# Redesigning a nanobody against a DUF721 protein

The target is a DUF721 domain-containing protein from Inhella.

Target sequence: MSGPRYLHRPLRPTVPAAVPVSQALQAHAGLVHLTQMAQAAQARLTTVKKGLPVSMHGSLVAGAVDEEGWTLLVTSAAAAAKLRQFQPQLQALLQARFGPGLLRIKRTV

Starting nanobody, numbered sequentially along the chain: QVQLQESGGGLVQPGGSLRLSCAASGSISDLYLVGWYRQPPGKQREWVATIFRDGELIYADSVKGRFAISRDNAKNTVYLQMNDLKPEDTAVYYCNANDDDGQSWGQGTQVTVSS

Predicted structure:
């Protein structure tokens, strides 16, 4: 009658197993990856700010870097509209420095 | 707000060259960037090349290796040297600049590449 088993998992609820070294290394690698992604997003934001007035810099937030490109988050409609006029120039700058990828401009609201 | 005026357009055969000029009414050292755009017949305006205040240059893939952007701060002028011109380079070319007051556009200069 019972039989699920071949997922064979012994139960050991009374004493938690020590974390294996490989699992600890995987958690560390995950933290390194998140840090690298955050640094990559910030580097792209810094690059974009190079072509923009200082007055606009406070409206800009670094968004995600992914396989298709990078997202620039914008806190105001006026800044977003202005940035869209420059999107091809800024995308080309990012591509020259960081390789292929689209620049996506999105409002945070 | 800076005023921009393009010049140097004309009719040229494929493989030929032209140099466009974008003259600014004020100091170009105050501009965060100066860019060139073009509008081919029946198409939307597209970006071509940009020079940033620190001198960094960027180009659209379609013109890399053929076009060169440069500037002369003493003359308050940005140039676009266009070499190895092709029929698909036919367009009205506009310069554009960004400063603390916003964005400025020139009125455009026609480039026609035809055999």
């Amino acid at each position: 009658m019972s039989g699920p088993r071949y997922l064979h998992r012994p139960l050991r609820p009374t004493v938690p197993a020590a974390v294996p070294v490989s699992q600890a290394l995987q958690a560390h690698a995950g933290l390194v990856h998140l840090t690298q992604m955050a640094q990559a997003a910030q580097a792209r934001l810094t690059t974009v700010k190079k072509g923009l007035p200082v007055s606009m810099h406070g409206s800009l937030v670094a968004g995600a870097v992914d396989e298709e490109g990078w997202t620039l988050l914008v806190t105001s409609a006026a800044a977003a509209a202005k940035l869209r006029q420059f999107q091809p120039q800024l995308q080309a700058l990012l591509q020259a420095r960081f390789g292929p990828g689209l620049l996506r401009i999105k409002r945070t609201v | 707000q800076v005023q921009l005026q393009e010049s140097g357009g004309g009719l040229v055969q494929p493989g030929g060259s032209l140099r466009l000029s974008c003259a600014a009414s004020g100091s170009i050292s105050d501009l965060y960037l100066v860019g060139w755009y073009r509008q081919p017949p029946g198409k939307q305006r597209e970006w071509v090349a940009t020079i940033f205040r620190d001198g960094e240059l960027i180009y659209a893939d379609s013109v890399k290796g053929r076009f060169a952007i440069s500037r002369d701060n003493a003359k308050n002028t940005v140039y676009l040297q266009m070499n190895d011109l092709k029929p698909e380079d036919t367009a009205v070319y506009y310069c554009n600049a960004n400063d603390d007051d916003g964005q400025s556009w020139g009125q455009g200069t026609q480039v026609t590449v035809s055999s």

Every structure and binding outcome here is a prediction drawn from a modeled interface, not a measurement.

## Trial 1: Y32P and L57I

The binder's Y32, in CDR1, rests against target P53, while L57 in CDR2 makes no lasting contact. Once Y32P and L57I are in the sequence, predicted affinity is higher, and this design becomes the template, the best so far and the base for further replacements.

P32 spans target G51, L52 and P53, and binder D100 gains a hydrogen bond to target S55. I57 stays out of contact, so proline is the likelier contributor, though it is not tested alone.

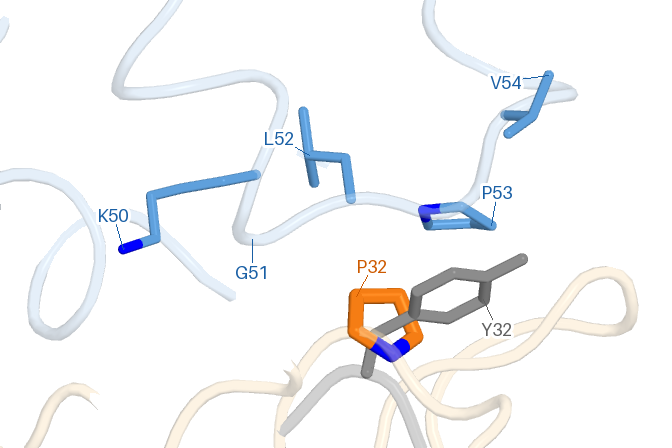
Y32P beside target K50 through V54, with the old side chain gray, the new one orange and target residues blue. These views use one predicted model apiece and draw its polar contacts as dashes; the text follows the consensus of the predictions, so the two can differ.

## Trial 2: L33I and N98L

Binder L33 touches target G51 and Q89, and N98 in CDR3 meets target F86. Once L33I and N98L are introduced, the modeled binder becomes neither noticeably tighter nor weaker, so the template stays.

Both new side chains reach target F86, and L98 adds P53, but binder N96 loses its hydrogen bond to target Q89. The gains and losses may cancel.

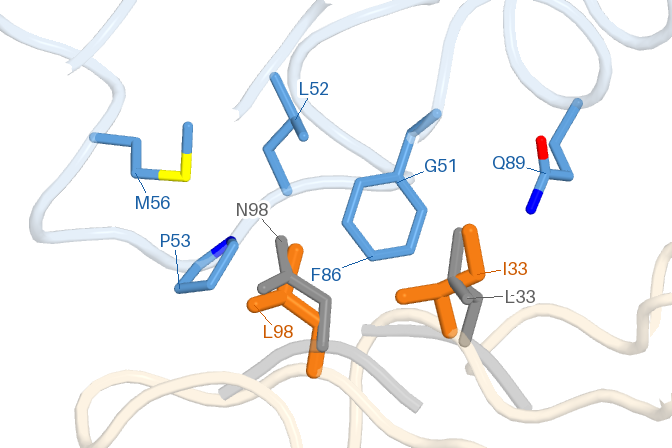
N98L and L33I near target G51, P53, F86 and Q89.

## Trial 3: D54Y and D100R

Binder D54 forms a salt bridge with target K50, and D100 hydrogen-bonds to target S55. With D54Y and D100R, predicted affinity falls sharply, and the template is kept.

The variant has no reliable placement on the target. Removing acidic groups and adding arginine plausibly suits this lysine- and arginine-bearing site poorly.

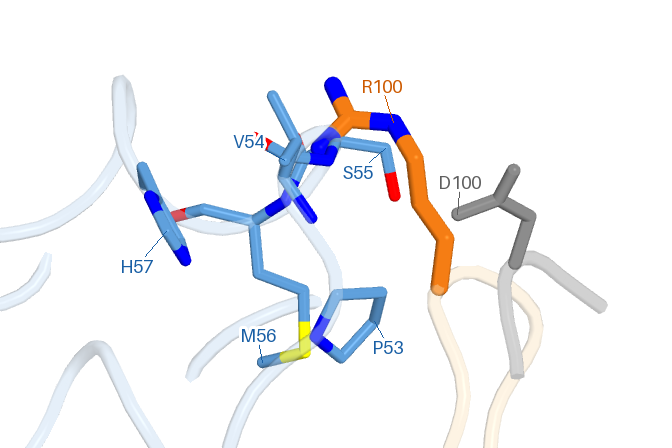
D100R, overlaid on the template's pose, beside target P53 through H57.

## Trial 4: F52W, D54S and G102S

Binder F52 lies against target K50 and L93, D54 pairs with K50, and G102 has no stable contact. As a result of these replacements, much of the predicted affinity is lost, and none is kept.

No dependable binding arrangement emerges. Tryptophan's bulk or the missing salt bridge could be responsible, as could the loss of a flexible glycine.

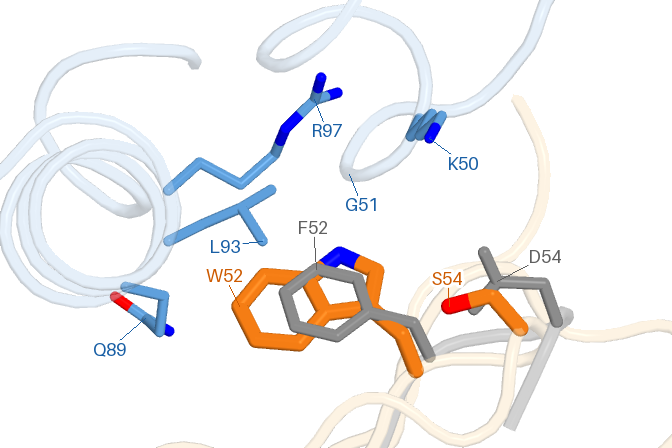
F52W and D54S near target K50, L93 and R97.

## Trial 5: F52Q and D100T

In the template, F52 contacts target K50 and L93, while D100 bonds to target S55. Carrying F52Q and D100T, the binder is expected to attach far less firmly, so the template stands.

Its position is too uncertain to assign contacts. Polar glutamine may be a poor substitute for a ring lying against leucine and lysine's hydrocarbon stem.

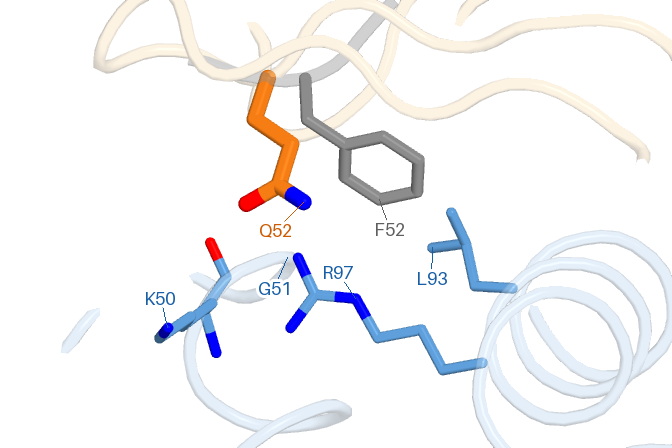
F52Q with target K50, G51, L93 and R97.

## Trial 6: F52N and D100K

The same binder residues change: F52, beside target K50 and L93, and D100, the partner of target S55. Once F52N and D100K are in the sequence, computed affinity is much lower, and both are discarded.

The complex is again unresolved. Asparagine offers little nonpolar surface, and lysine reverses a charge, so either could hurt.

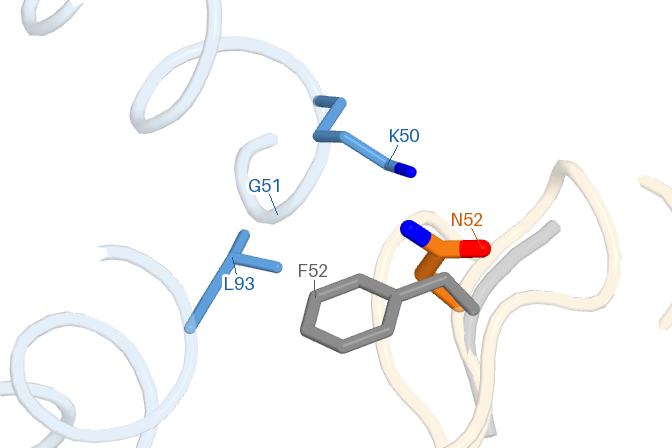
F52N, overlaid on the template's pose, with target K50, G51 and L93.

## Trial 7: P32I, N96Q and D100S

Binder P32 covers target G51 through P53, while N96 and D100 hydrogen-bond to target Q89 and S55, respectively. Once the replacements are introduced, the binder is predicted to be about as tight as before, and the template is unchanged.

I32 keeps only target G51, and Q96 just grazes Q89. In possible compensation, S100 makes a backbone-to-backbone hydrogen bond with target V54, and binder W47 reaches target P88. Aspartate at 100 appears dispensable here.

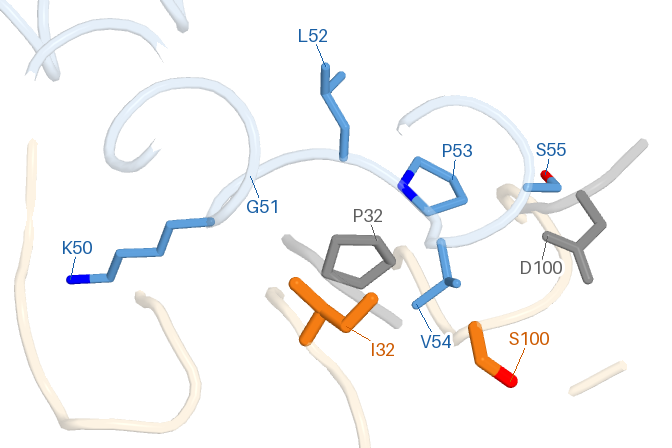
P32I and D100S along target K50 through S55.

## Trial 8: F52D and D99F

Binder F52 sits against target K50 and L93, while D99 only brushes target P53. With F52D and D99F, modeled affinity falls steeply, leaving the template in place.

There is no trustworthy pose to inspect. A negative charge near target K50 might look attractive, but it probably cannot replace the ring's nonpolar contact. D99F may also contribute.

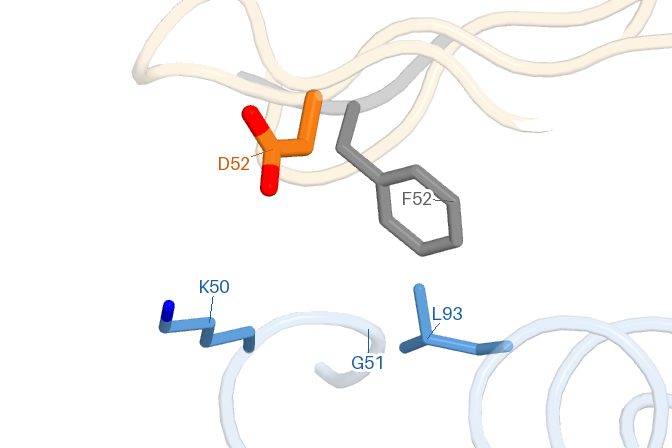
F52D beside target K50, G51 and L93.

## Trial 9: G35D and E56L

Binder G35 has no consistent partner, whereas E56 forms salt bridges with target K50 and R97. As a result of G35D and E56L, a great deal of predicted affinity is lost, and the template stays.

The binder cannot be placed reliably. Leucine cannot form those bridges, and aspartate may fit badly where there was only glycine.

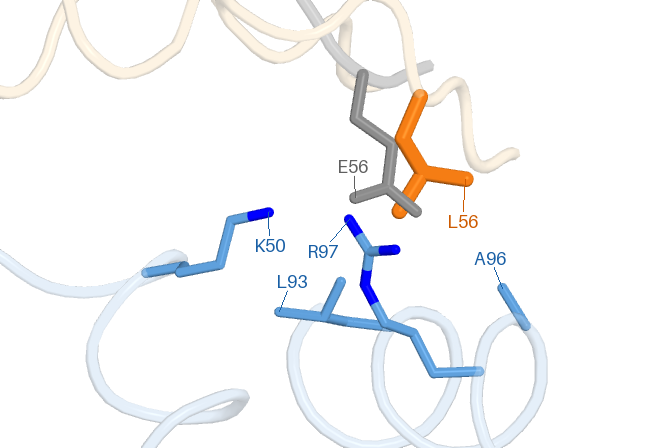
E56L among target K50, L93, A96 and R97.

## Trial 10: P32F and D99T

Binder P32 lies along target G51 through P53, and D99 skims P53. Carrying P32F and D99T, the binder is predicted to attach less firmly, so neither is adopted.

F32 retains proline's partners and adds target F86, which T99 also touches lightly. These contacts do not explain the decline.

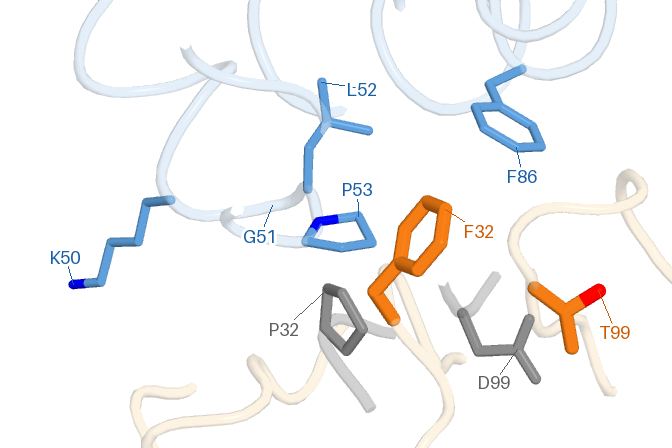
P32F and D99T near target G51, L52, P53 and F86.

## Trial 11: T50N and N98G

In the template, T50 has no persistent contact, and N98 leans on target F86. Once T50N and N98G are in the sequence, predicted affinity is higher, making this the new template.

N50 just reaches target L93, G98 grazes P53 and F86, and binder N96 settles against target Q89. Such light contacts offer no clear explanation, though glycine may let CDR3 adjust.

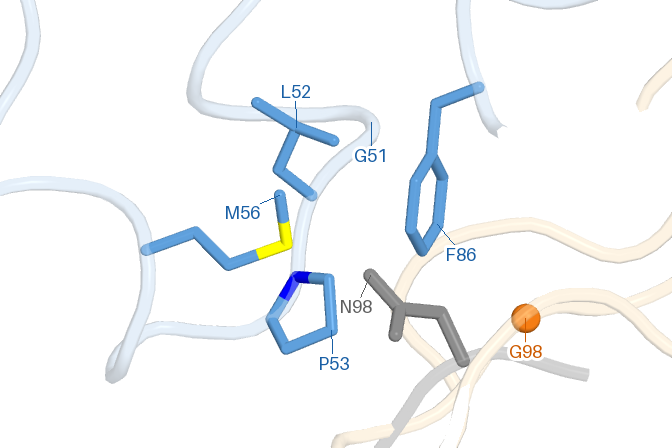
N98G near target G51, P53 and F86.

## Trial 12: P32H, E56D and G98N

Binder P32 contacts target G51 through P53, E56 bridges target K50 and R97, and G98 brushes target P53 and F86. Once the replacements are introduced, the modeled binder becomes tighter and takes over as the template.

H32 and D56 keep their predecessors' partners. The restored N98 meets target F86 and now hydrogen-bonds to Q89 and the G51 backbone. Binder W47 gains target L93, I58 gains A96, F52 trades L93 for G51, and D100 releases S55. The new hydrogen bonds may help, but no replacement is isolated.

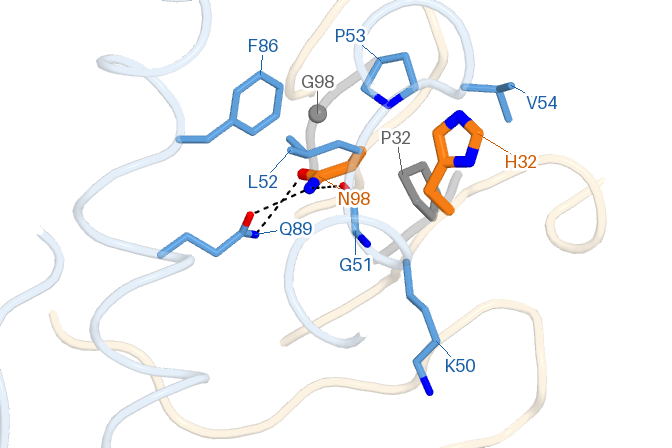
P32H and G98N with target G51, P53, F86 and Q89.

## Trial 13: D56E and I58V

Binder D56 pairs with target K50 and R97, and I58 rests on target L93, A96 and R97. With D56E and I58V, computed affinity falls a long way, and the template is retained.

The binder shifts: E56 touches target L93 and keeps R97 but loses K50, while V58 meets A92 and L93. Since glutamate served in earlier templates, the shorter valine or the changed surroundings may be the problem.

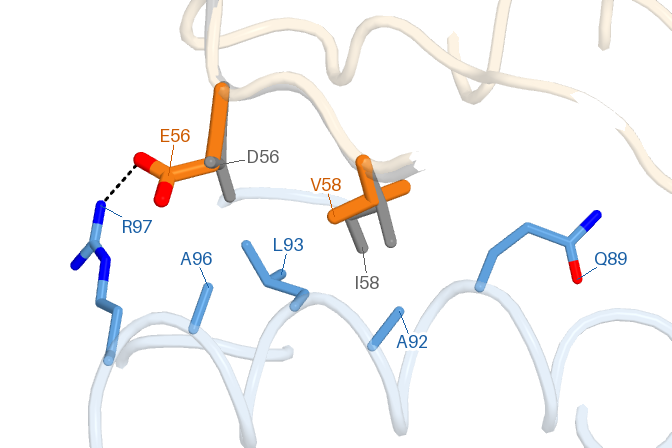
I58V and D56E near target A92, L93, A96 and R97, with the old binder overlaid on the new pose.

## Trial 14: D56G and N96G

Binder D56 bridges target K50 and R97, and N96 hydrogen-bonds to target Q89. As a result of D56G and N96G, predicted affinity suffers a large loss, and the template holds.

No convincing pose remains. Glycine removes both polar side chains and loosens the backbone, which could explain the result.

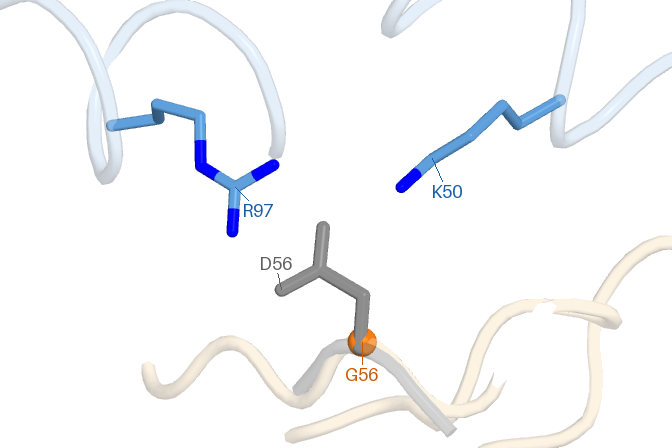
D56G, overlaid on the template's pose, with target K50 and R97.

## Trial 15: N50T and N98P

Binder N50 contacts target L93, while N98 engages target G51, F86 and Q89. Carrying N50T and N98P, the binder is expected to attach much less firmly, so both are dropped.

In an altered pose, binder T50 and Y37 hydrogen-bond to target Q89, and W47 moves from target L93 and A96 to P88 and Q89. P98 keeps only F86. Proline's inability to donate hydrogen bonds may matter.

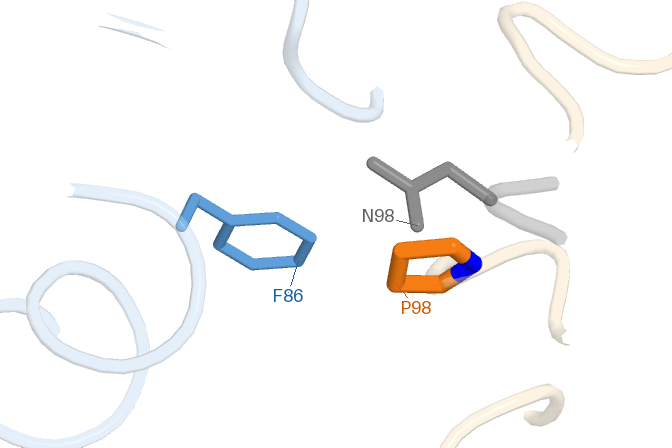
N98P beside target F86, with the old binder overlaid on the new pose.

## Trial 16: H32E and N98L

Binder H32 spans target G51 through P53, and N98 touches target F86 while bonding to G51 and Q89. Once H32E and N98L are in the sequence, modeled affinity is far lower, and the template stays.

The binder slips similarly. E32 loses target G51, and L98 meets P53 and F86 without hydrogen bonds. Leucine was tolerated in trial 2, perhaps because N98 had no such bonds to lose then.

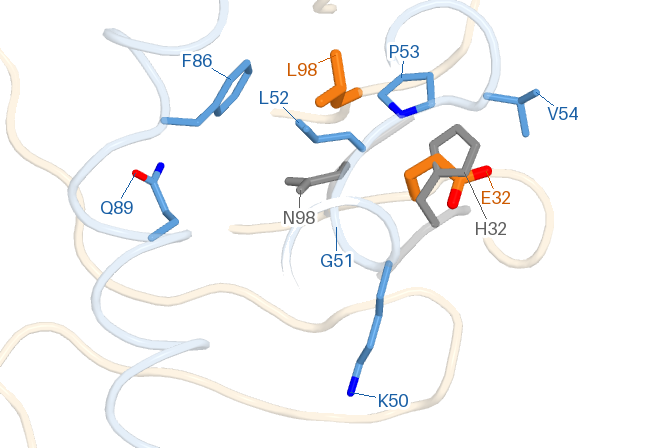
H32E and N98L near target G51, P53, F86 and Q89.

## Trial 17: L33I and G102N

Binder L33 contacts target G51 and Q89, and G102 skims target F86. Once L33I and G102N are introduced, the binder is predicted to become much weaker, and neither is carried forward.

The pose moves, with I33 keeping only target G51 and N102 making no lasting contact. Binder H32 loses target G51 through P53, a plausible cost. L33I was tolerated in trial 2, so G102N or the different context may be responsible.

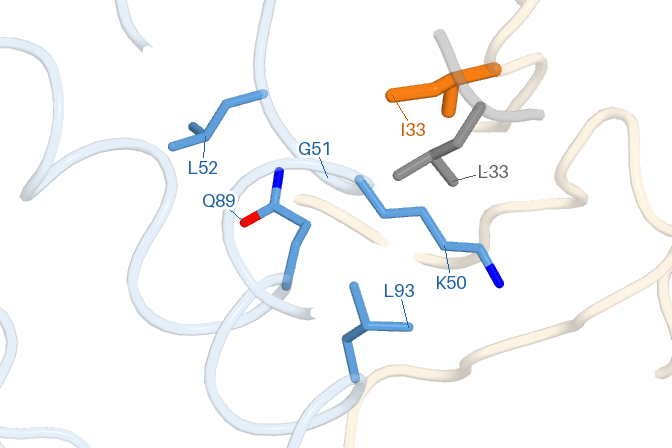
L33I near target G51, Q89 and L93.

## What this target wants

The best design comes from trial 12 and is predicted to bind far better than the start, with a confidently modeled interface. It carries Y32H, T50N, E56D and L57I.

Final sequence: QVQLQESGGGLVQPGGSLRLSCAASGSISDLHLVGWYRQPPGKQREWVANIFRDGDIIYADSVKGRFAISRDNAKNTVYLQMNDLKPEDTAVYYCNANDDDGQSWGQGTQVTVSS

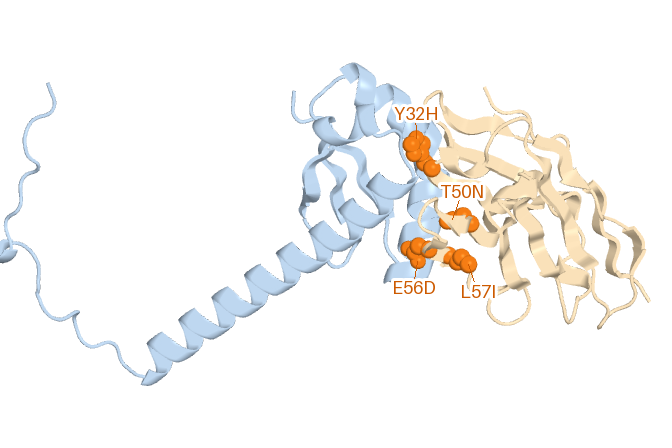
The final complex, with the target pale blue, the binder pale orange and side chains that differ from the start as orange spheres.

The predictions favor acidic binder residues at 54 and 56, facing target K50 and R97. Beside them, they favor nonpolar contacts: binder F52 against target K50 and G51, and W47 and I58 on the helix carrying L93 and A96, with N50 alongside. Binder H32 and L33 cover the stretch around target G51, though proline also serves at 32. Binder N96, N98 and Q103 supply amide hydrogen bonds to target Q89, and N98 also reaches the G51 backbone.

They disfavor designs that replace F52, remove the charge at 54 or 56, or give up N98's established hydrogen bonds, although each such change came with others. Even conservative replacements deserve caution, since every variant whose pose shifts to bring binder Y37 and W47 onto target Q89 is predicted to bind much more weakly.